Substitutions in a minibinder against a DUF2185 protein

The target, a DUF2185 domain-containing protein from an Oscillospiraceae bacterium: MAEKKFLIPAEKLRPLAEGHGLCMAPDTIVVMGLPVRSMYRVMPTRRQDSGWRFFAGTETKSYLENPLYNGIYDVNVVANCCPEIIPFLDSPPYSAYEVSPDGHWVDVSLSTDWTVVF

The starting design, a 93-residue minibinder: MSEKYELLDAEIYEDEVDFLFKVGDDYVDVWVVKNDKGYFVQVARSSYEELKQGTAGYNFMDIEEPEDIYKLVELGILSKDVAEEVIKILKSQ

Predicted structure:
Amino acid sequence: MAEKKFLIPAEKLRPLAEGHGLCMAPDTIVVMGLPVRSMYRVMPTRRQDSGWRFFAGTETKSYLENPLYNGIYDVNVVANCCPEIIPFLDSPPYSAYEVSPDGHWVDVSLSTDWTVVF
Amino acid sequence: MSEKYELLDAEIYEDEVDFLFKVGDDYVDVWVVKNDKGYFVQVARSSYEELKQGTAGYNFMDIEEPEDIYKLVELGILSKDVAEEVIKILKSQ
Repeated sequence: MAEKKFLIPAEKLRPLAEGHGLCMAPDTIVVMGLPVRSMYRVMPTRRQDSGWRFFAGTETKSYLENPLYNGIYDVNVVANCCPEIIPFLDSPPYSAYEVSPDGHWVDVSLSTDWTVVF
Repeated sequence: MSEKYELLDAEIYEDEVDFLFKVGDDYVDVWVVKNDKGYFVQVARSSYEELKQGTAGYNFMDIEEPEDIYKLVELGILSKDVAEEVIKILKSQ
């Protein structure tokens, strides 16, 4: 069994965004420390799932489909890695944001195809 | 060589079974959620404290049949003995 060397080990986590539940995030964020550049919230259908999904924007489809490179974490884990997500965490299901080339977050909810999200 | 394991708890809900195992010095948390296309499985192995705090992280996989849990064994995420216990209980539902 492979043990991941997380960017922020459990004992160093600060309570930046507690109470949101669980999310999905790739190793590009939680291990490699690349910033979140895309995120969206699906309707939660499982216990404790927040519906949030985070991406660095560098991931290929095959990377995101590999169970060894992706995990489920408390949202606070991703918030510790990238505090920029925190202002968005109360957005309702079917909210989507991405960082534009000029470095600003843009609401892309209306242009997102919610039938094919990851 | 297989690790010693013990099933400590299995919580059964209408569309979900949550397992807690002791495996060596670690704990293994397995959640299996039934859905329209099969099952969603998430697995964490860590200390008990990290599991309770949600800081361990879970591997996850969508599968179609209970026997597809062997794919997690192939990836090194579950031991064979734990996977077989999970499959056995799922098939008894």

The site centers on target Met24 and the strand from Asn70 to Asp74, flanked by loops bearing Arg46, Arg47, Pro67 and Leu68. The binder's fifth strand lies against this strand, with a backbone hydrogen bond from binder Tyr58 to target Ile72. All structures and binding effects here come from computer prediction, not measurement. Substitutions are always in the binder, and each mutant is made from, and compared with, the best design so far.

Mutant 1. Phe60Gln is predicted to bind far more weakly, and no reliable bound structure emerges. Phe60, on the fifth strand, rests against target Met24, Asn70, Gly71 and Ile72. Glycine leaves the target's backbone exposed to a flat ring, and polar, flexible glutamine probably cannot cover that surface or its nonpolar neighbors.

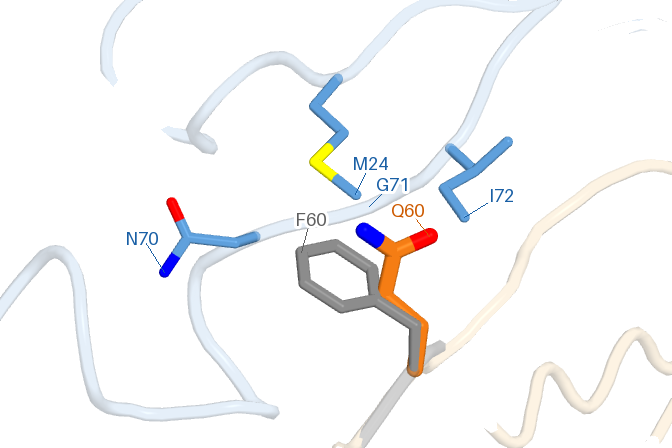
Phe60Gln overlaid on the earlier pose, with the old side chain gray, the new one orange, and target Met24, Asn70, Gly71 and Ile72 blue. Each close-up shows one of several predicted models, with close polar atoms joined by dashes; some don't hold up in repeat predictions, and the text doesn't count them.

Mutant 2. Phe40Lys, Gly57Tyr and Asn59Ala together underperform badly in silico, leaving the binder's placement uncertain. Phe40, on the fourth strand, packs against target Met24, Arg46 and Ile72, so lysine would bring positive charge toward an arginine. Tyrosine adds bulk where loop residue Gly57 skims target Ile72 and Tyr73, and alanine cannot make Asn59's side-chain hydrogen bond to the backbone of target Pro67. Any of these could contribute.

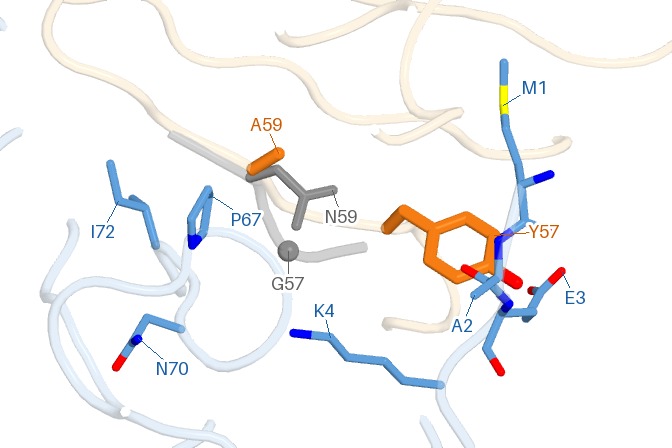
Gly57Tyr and Asn59Ala overlaid on the earlier pose, near target Lys4, Pro67, Asn70 and Ile72.

Mutant 3. Combining Asp18Thr, Phe40Met and Leu75Val is expected to reduce affinity greatly, and the modelled complex is unreliable. Threonine lacks the charge for Asp18's salt bridge to target Arg47. The other substitutions remain hydrophobic but change shape: methionine replaces a rigid ring, and valine shortens the second-helix side chain that reaches target Pro67 and Leu68. Their effects cannot be separated.

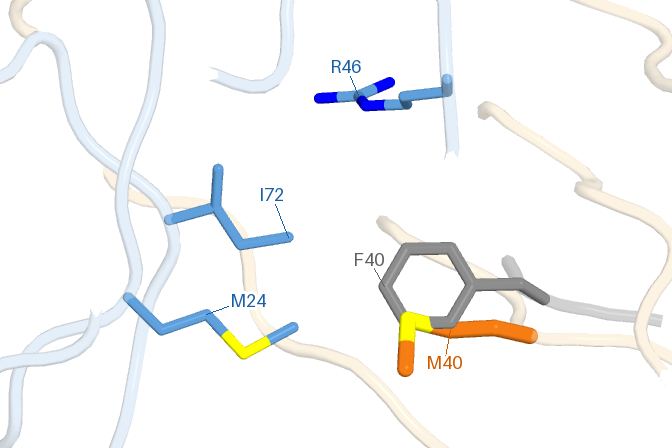
Phe40Met beside target Met24, Arg46 and Ile72.

Mutant 4. Gly54Ala is predicted to bind more tightly and becomes the best design so far. The loop glycine only grazes target Asp74, whereas alanine packs against it and forms a backbone-to-backbone hydrogen bond with it. The methyl group may steady the loop in a suitable conformation, apparently outweighing a lost contact between binder Thr55 and target Ala10.

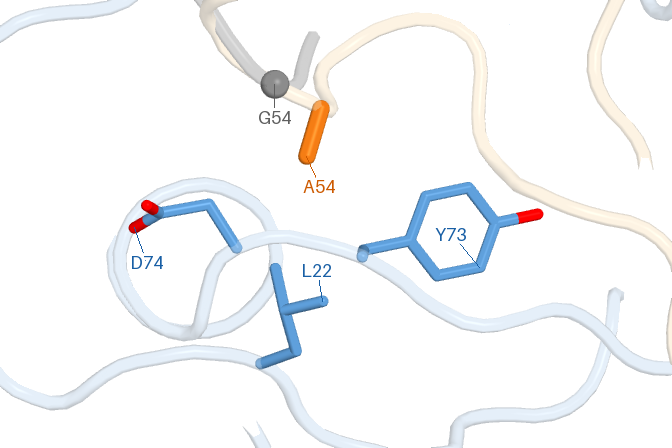
Gly54Ala beside target Leu22, Tyr73 and Asp74.

Mutant 5. With Trp31Phe, Val33Thr and Phe40Lys, predicted binding is much weaker. On the third strand, residue 31 moves from target Leu22 and Gln48 to Arg46, while Thr33 loses valine's contact with Arg46. Lys40 finds no steady partner, and binder Tyr13, Glu50 and Tyr58 also lose packing. Vacating Phe40's hydrophobic patch is a plausible cause, though it is not tested alone here.

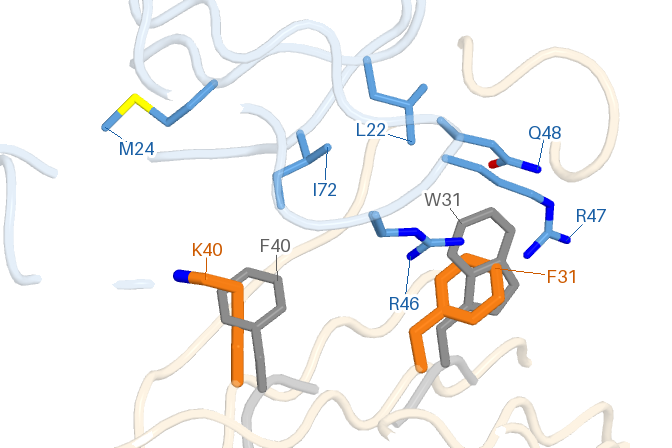
Trp31Phe and Phe40Lys with target Leu22, Met24, Arg46, Arg47, Gln48 and Ile72.

Mutant 6. Glu16Val underperforms by a wide margin in silico and yields no dependable complex. Glu16, on the second strand, forms a salt bridge with target Arg47. Valine has neither the charge nor the reach to replace it, which suggests that this ion pair helps position the binder.

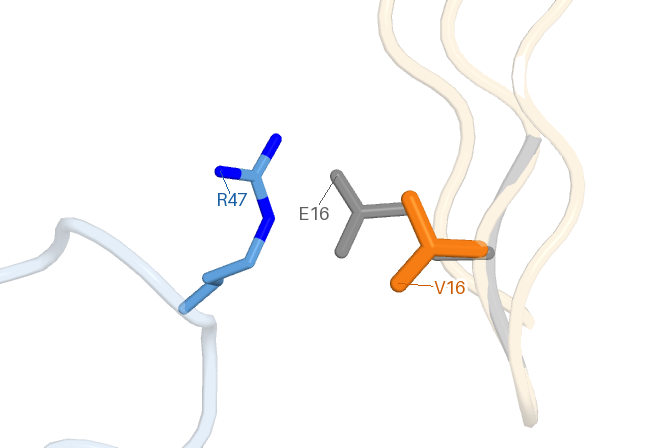
Glu16Val overlaid on the earlier pose, beside target Arg47.

Mutant 7. Phe40Met, Ala54Glu and Phe60Ile are jointly expected to reduce affinity sharply, with no trustworthy binding mode. Both rings over target Met24 and Ile72 give way to aliphatic chains, which may fit less closely. Glutamate also puts negative charge where Ala54 meets target Asp74, so the rings need not be the whole explanation.

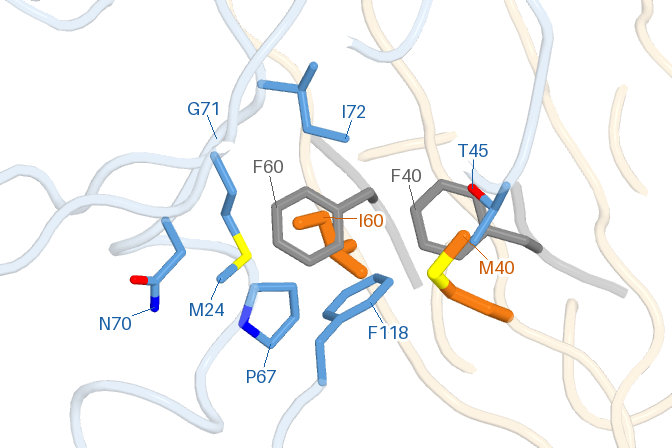
Phe60Ile and Phe40Met with target Met24, Asn70, Gly71, Ile72 and nearby residues.

Mutant 8. Trp31Leu with Leu75Met is predicted to bind more weakly. Leu31 loses tryptophan's contacts with target Leu22 and Gln48, while Met75 still packs on target Pro67 and Leu68. Target Ala10 exchanges binder Glu50 for Thr55, and the hydrogen bond from binder Ala54 to target Asp74 disappears. That indirect loss may matter as much as either new side chain.

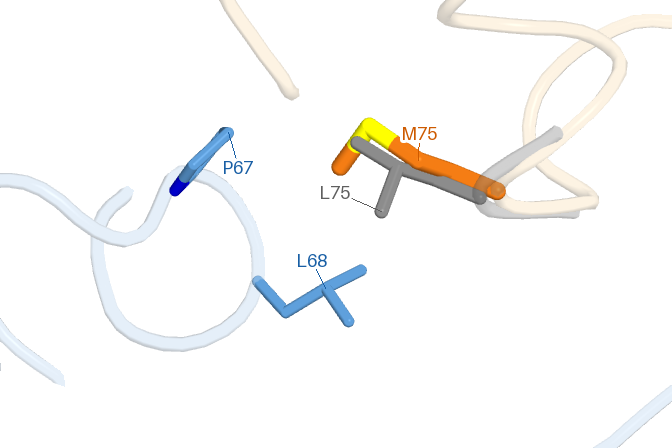
Leu75Met beside target Pro67 and Leu68.

Mutant 9. Phe40Asp falls far short of the best design so far in silico. Aspartate forms a salt bridge with target Arg46 but gives up the ring's packing on Met24 and Ile72, and the binder shifts. Binder Gln42 and Tyr48 gain contacts with target Arg46 and Ala10, respectively, while Glu16 and Asp18 lose target Arg47 and Trp31 loses target Gln48. A new ion pair seems a poor exchange for hydrophobic packing that holds the binder in place.

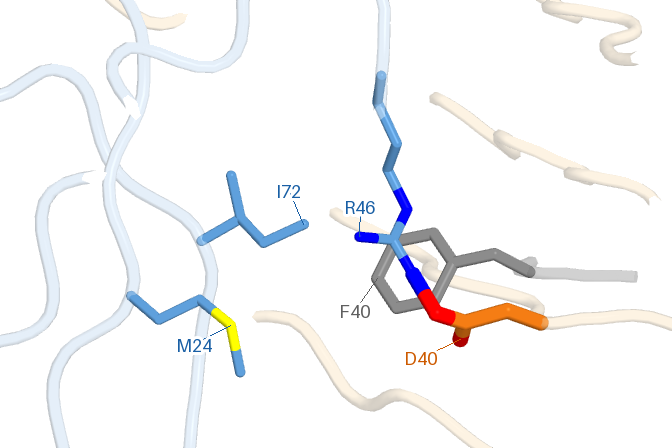
Phe40Asp beside target Met24, Arg46 and Ile72.

Mutant 10. Trp31Lys, Glu50Asp and Glu84Asp together are expected to enhance affinity, and all are carried forward. Lys31 gives up the packing on target Leu22 and Gln48 and lies near the like-charged Arg47. Asp50, in the first helix, keeps only slight contact with target Ala10, and residue 84, in the third, has no steady partner before or after. Binder Tyr58 also loses packing on target Ile72. The contacts do not explain the gain, but they show that Trp31 is dispensable in this combination.

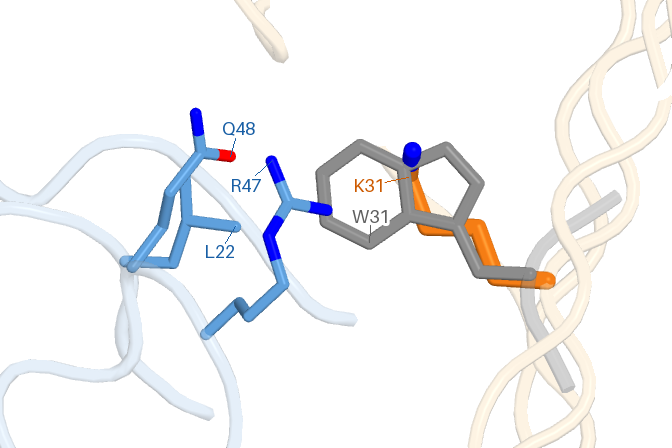
Trp31Lys with target Leu22, Arg47 and Gln48.

Mutant 11. Glu16Met, Gln42Ala and Ile77Met give much weaker predicted binding and no convincing complex. Methionine at 16 cannot form the salt bridge to target Arg47, alanine trims a fourth-strand side chain resting on target Ile72, and Met77 reshapes a loop contact with target Pro67 and Leu68. The lost charge echoes Glu16Val, although the other changes may add to the damage.

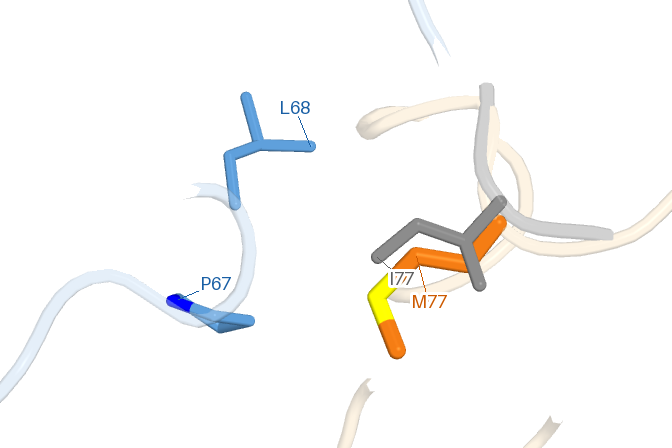
Ile77Met overlaid on the earlier pose, beside target Pro67 and Leu68.

Mutant 12. Met61Glu is expected to reduce affinity severely, and the binder cannot be placed with confidence. Met61, on the fifth strand, packs against target Pro67. A carboxylate beside this nonpolar ring would probably shed water without gaining a charged partner.

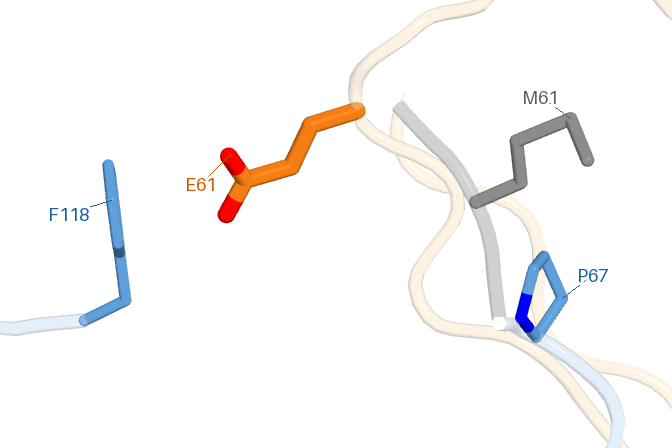
Met61Glu overlaid on the earlier pose, near target Pro67 and Phe118.

Mutant 13. Asp29Asn with Asn59Gln outperforms the best design so far in silico and takes its place. Residue 29, on the third strand, has no steady target contact in either form. Gln59 gives up asparagine's hydrogen bond to the backbone of target Pro67 and merely brushes Lys4, Pro67, Leu68 and Asn70. That bond is evidently not required, but the contacts offer no clear reason for the improvement, and neither substitution can be credited alone.

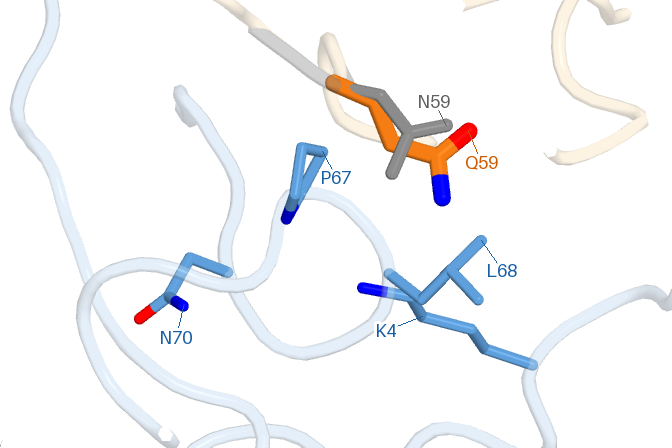
Asn59Gln with target Lys4, Pro67, Leu68 and Asn70.

Mutant 14. Glu16Trp with Gln59Met is predicted to bind more weakly. Tryptophan packs against target Arg47 in place of the salt bridge, and Met59 settles on target Leu68. Meanwhile, binder Leu75 loses Leu68 and Ala54 loses its packing on target Asp74. An aromatic face may partly replace the ion pair, which would fit a milder setback than that of Glu16Val.

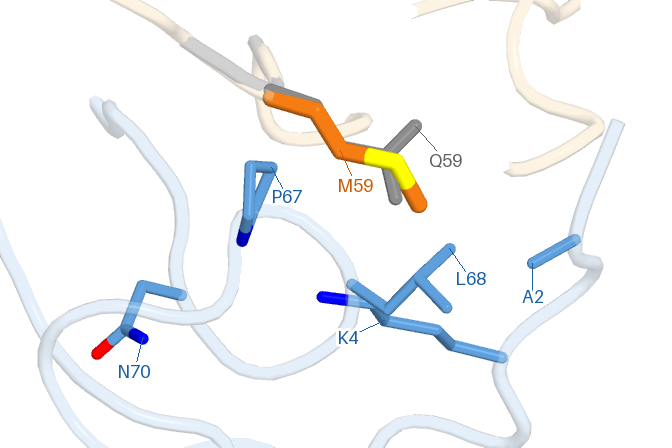
Gln59Met with target Ala2, Lys4, Pro67, Leu68 and Asn70.

Mutant 15. Phe40Ser, Gln59Asp and Gly76Ser underperform heavily in silico, with no credible docked structure. Serine is probably too small and polar to cover target Met24 and Ile72, consistent with Phe40Asp. The accompanying changes add charge near target Pro67 and Leu68 and replace a loop glycine that grazes target Met1; their share is unknown.

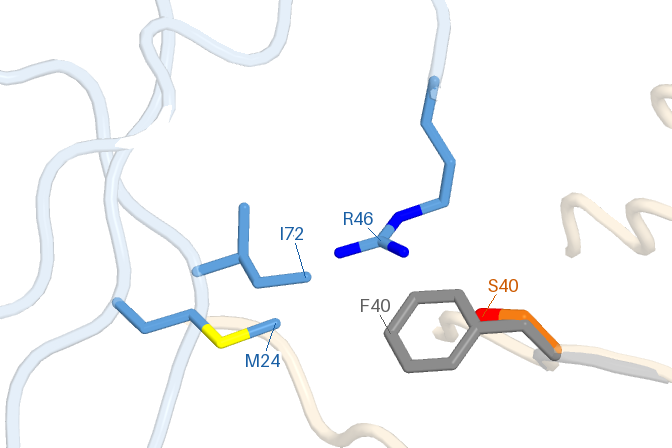
Phe40Ser overlaid on the earlier pose, beside target Met24, Arg46 and Ile72.

Mutant 16. For Phe60Glu with Ile77Val, predicted affinity drops steeply and the binding mode is unresolved. Glutamate would place a charge on the surface around target Met24, Gly71 and Ile72, while valine shortens the side chain touching target Leu68. Given Phe60Gln, losing the ring is the likelier cause.

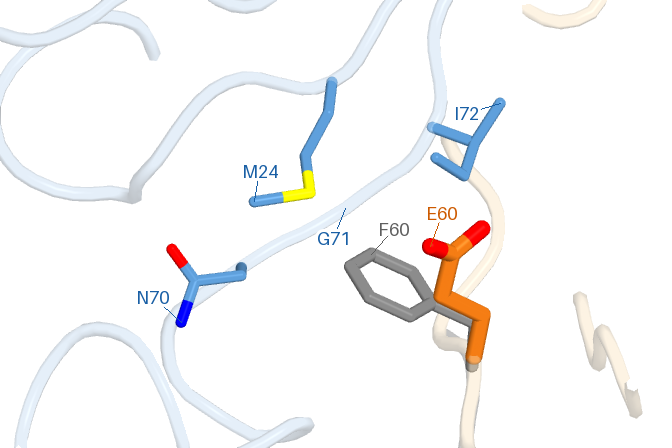
Phe60Glu with target Met24, Asn70, Gly71 and Ile72.

Mutant 17. Asp18Asn, Lys31Phe and Met61Lys are predicted to bind far more weakly, and no well-defined complex results. In the best design so far, Asp18 no longer has a steady target contact, Lys31 lies near target Arg47, and Met61 only skims target Pro67. Removing the like-charge pairing at 31 does not rescue this combination. Charge at 61 may again be unwelcome, but these light contacts explain little.

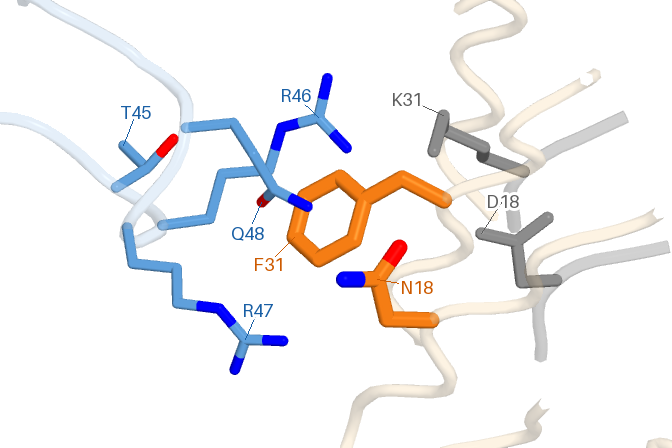
Lys31Phe and Asp18Asn near target Thr45, Arg46, Arg47 and Gln48.

Mutant 18. Val33Lys is expected to reduce affinity. Lysine still packs against target Arg46, as valine does, but brings a positive charge toward it. Repulsion may nudge the binder, since Ala54 also loses its packing on target Asp74.

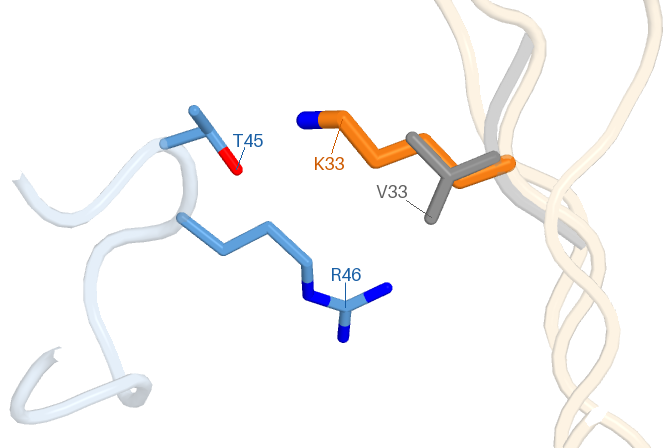
Val33Lys beside target Thr45 and Arg46.

Mutant 19. Gly57Asp underperforms markedly in silico. Where glycine skims target Ile72 and Tyr73, aspartate packs against Phe6 and Tyr73. However, binder Ala54 loses both its hydrogen bond and its packing with target Asp74, and Thr55 loses target Leu13. The loop may need glycine's small size or backbone freedom to lie against the target, which would also fit the mutant containing Gly57Tyr.

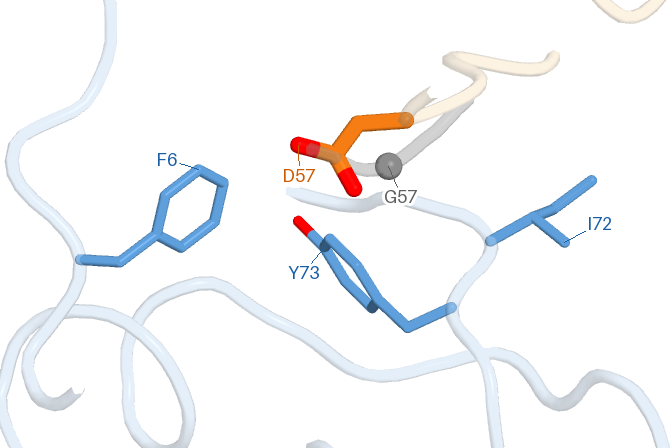
Gly57Asp with target Phe6, Ile72 and Tyr73.

The best design overall is mutant 13, which carries Asp29Asn, Trp31Lys, Glu50Asp, Gly54Ala, Asn59Gln and Glu84Asp. It far outperforms the starting design in silico, and its interface is predicted with confidence.

Its sequence: MSEKYELLDAEIYEDEVDFLFKVGDDYVNVKVVKNDKGYFVQVARSSYEDLKQATAGYQFMDIEEPEDIYKLVELGILSKDVADEVIKILKSQ

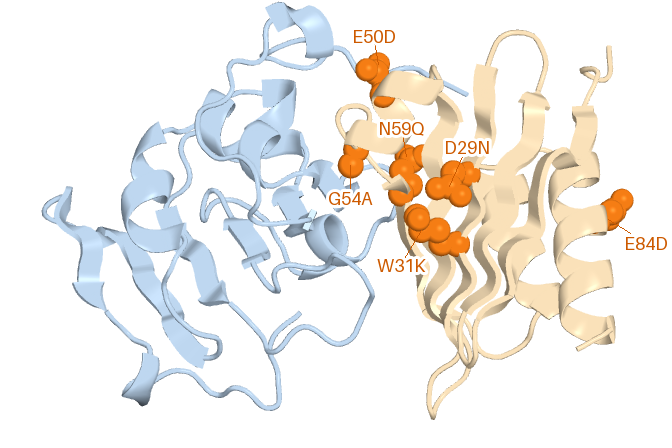
The final complex, with the target pale blue, the binder pale orange, and side chains that differ from the start as orange spheres.

Against this target, the predictions favor phenylalanines at binder positions 40 and 60, covering target Met24 and Ile72 and extending to Arg46 and Gly71. Every mutant replacing either ring fares much worse, although the aliphatic replacements appear only in combinations. Glutamate is preferred at 16 to pair with target Arg47, and valine over lysine at 33 beside target Arg46.

The models also favor backbone hydrogen bonds along the target's strand, from binder Tyr58 to Ile72 and from Ala54 to Asp74, with glycine retained at 57. Gly54Ala is the only gain traceable to one substitution. Near target Pro67 and Leu68, the best design keeps nonpolar Met61, Leu75 and Ile77, while binder positions 31 and 59 can give up their original contacts in some combinations.

The predictions argue against polar or charged replacements for the rings, loss of the acid at 16, positive charge at 33, and charge at 57 or 61. They also caution against adding a contact that displaces others, particularly those between the binder's loop and target Asp74.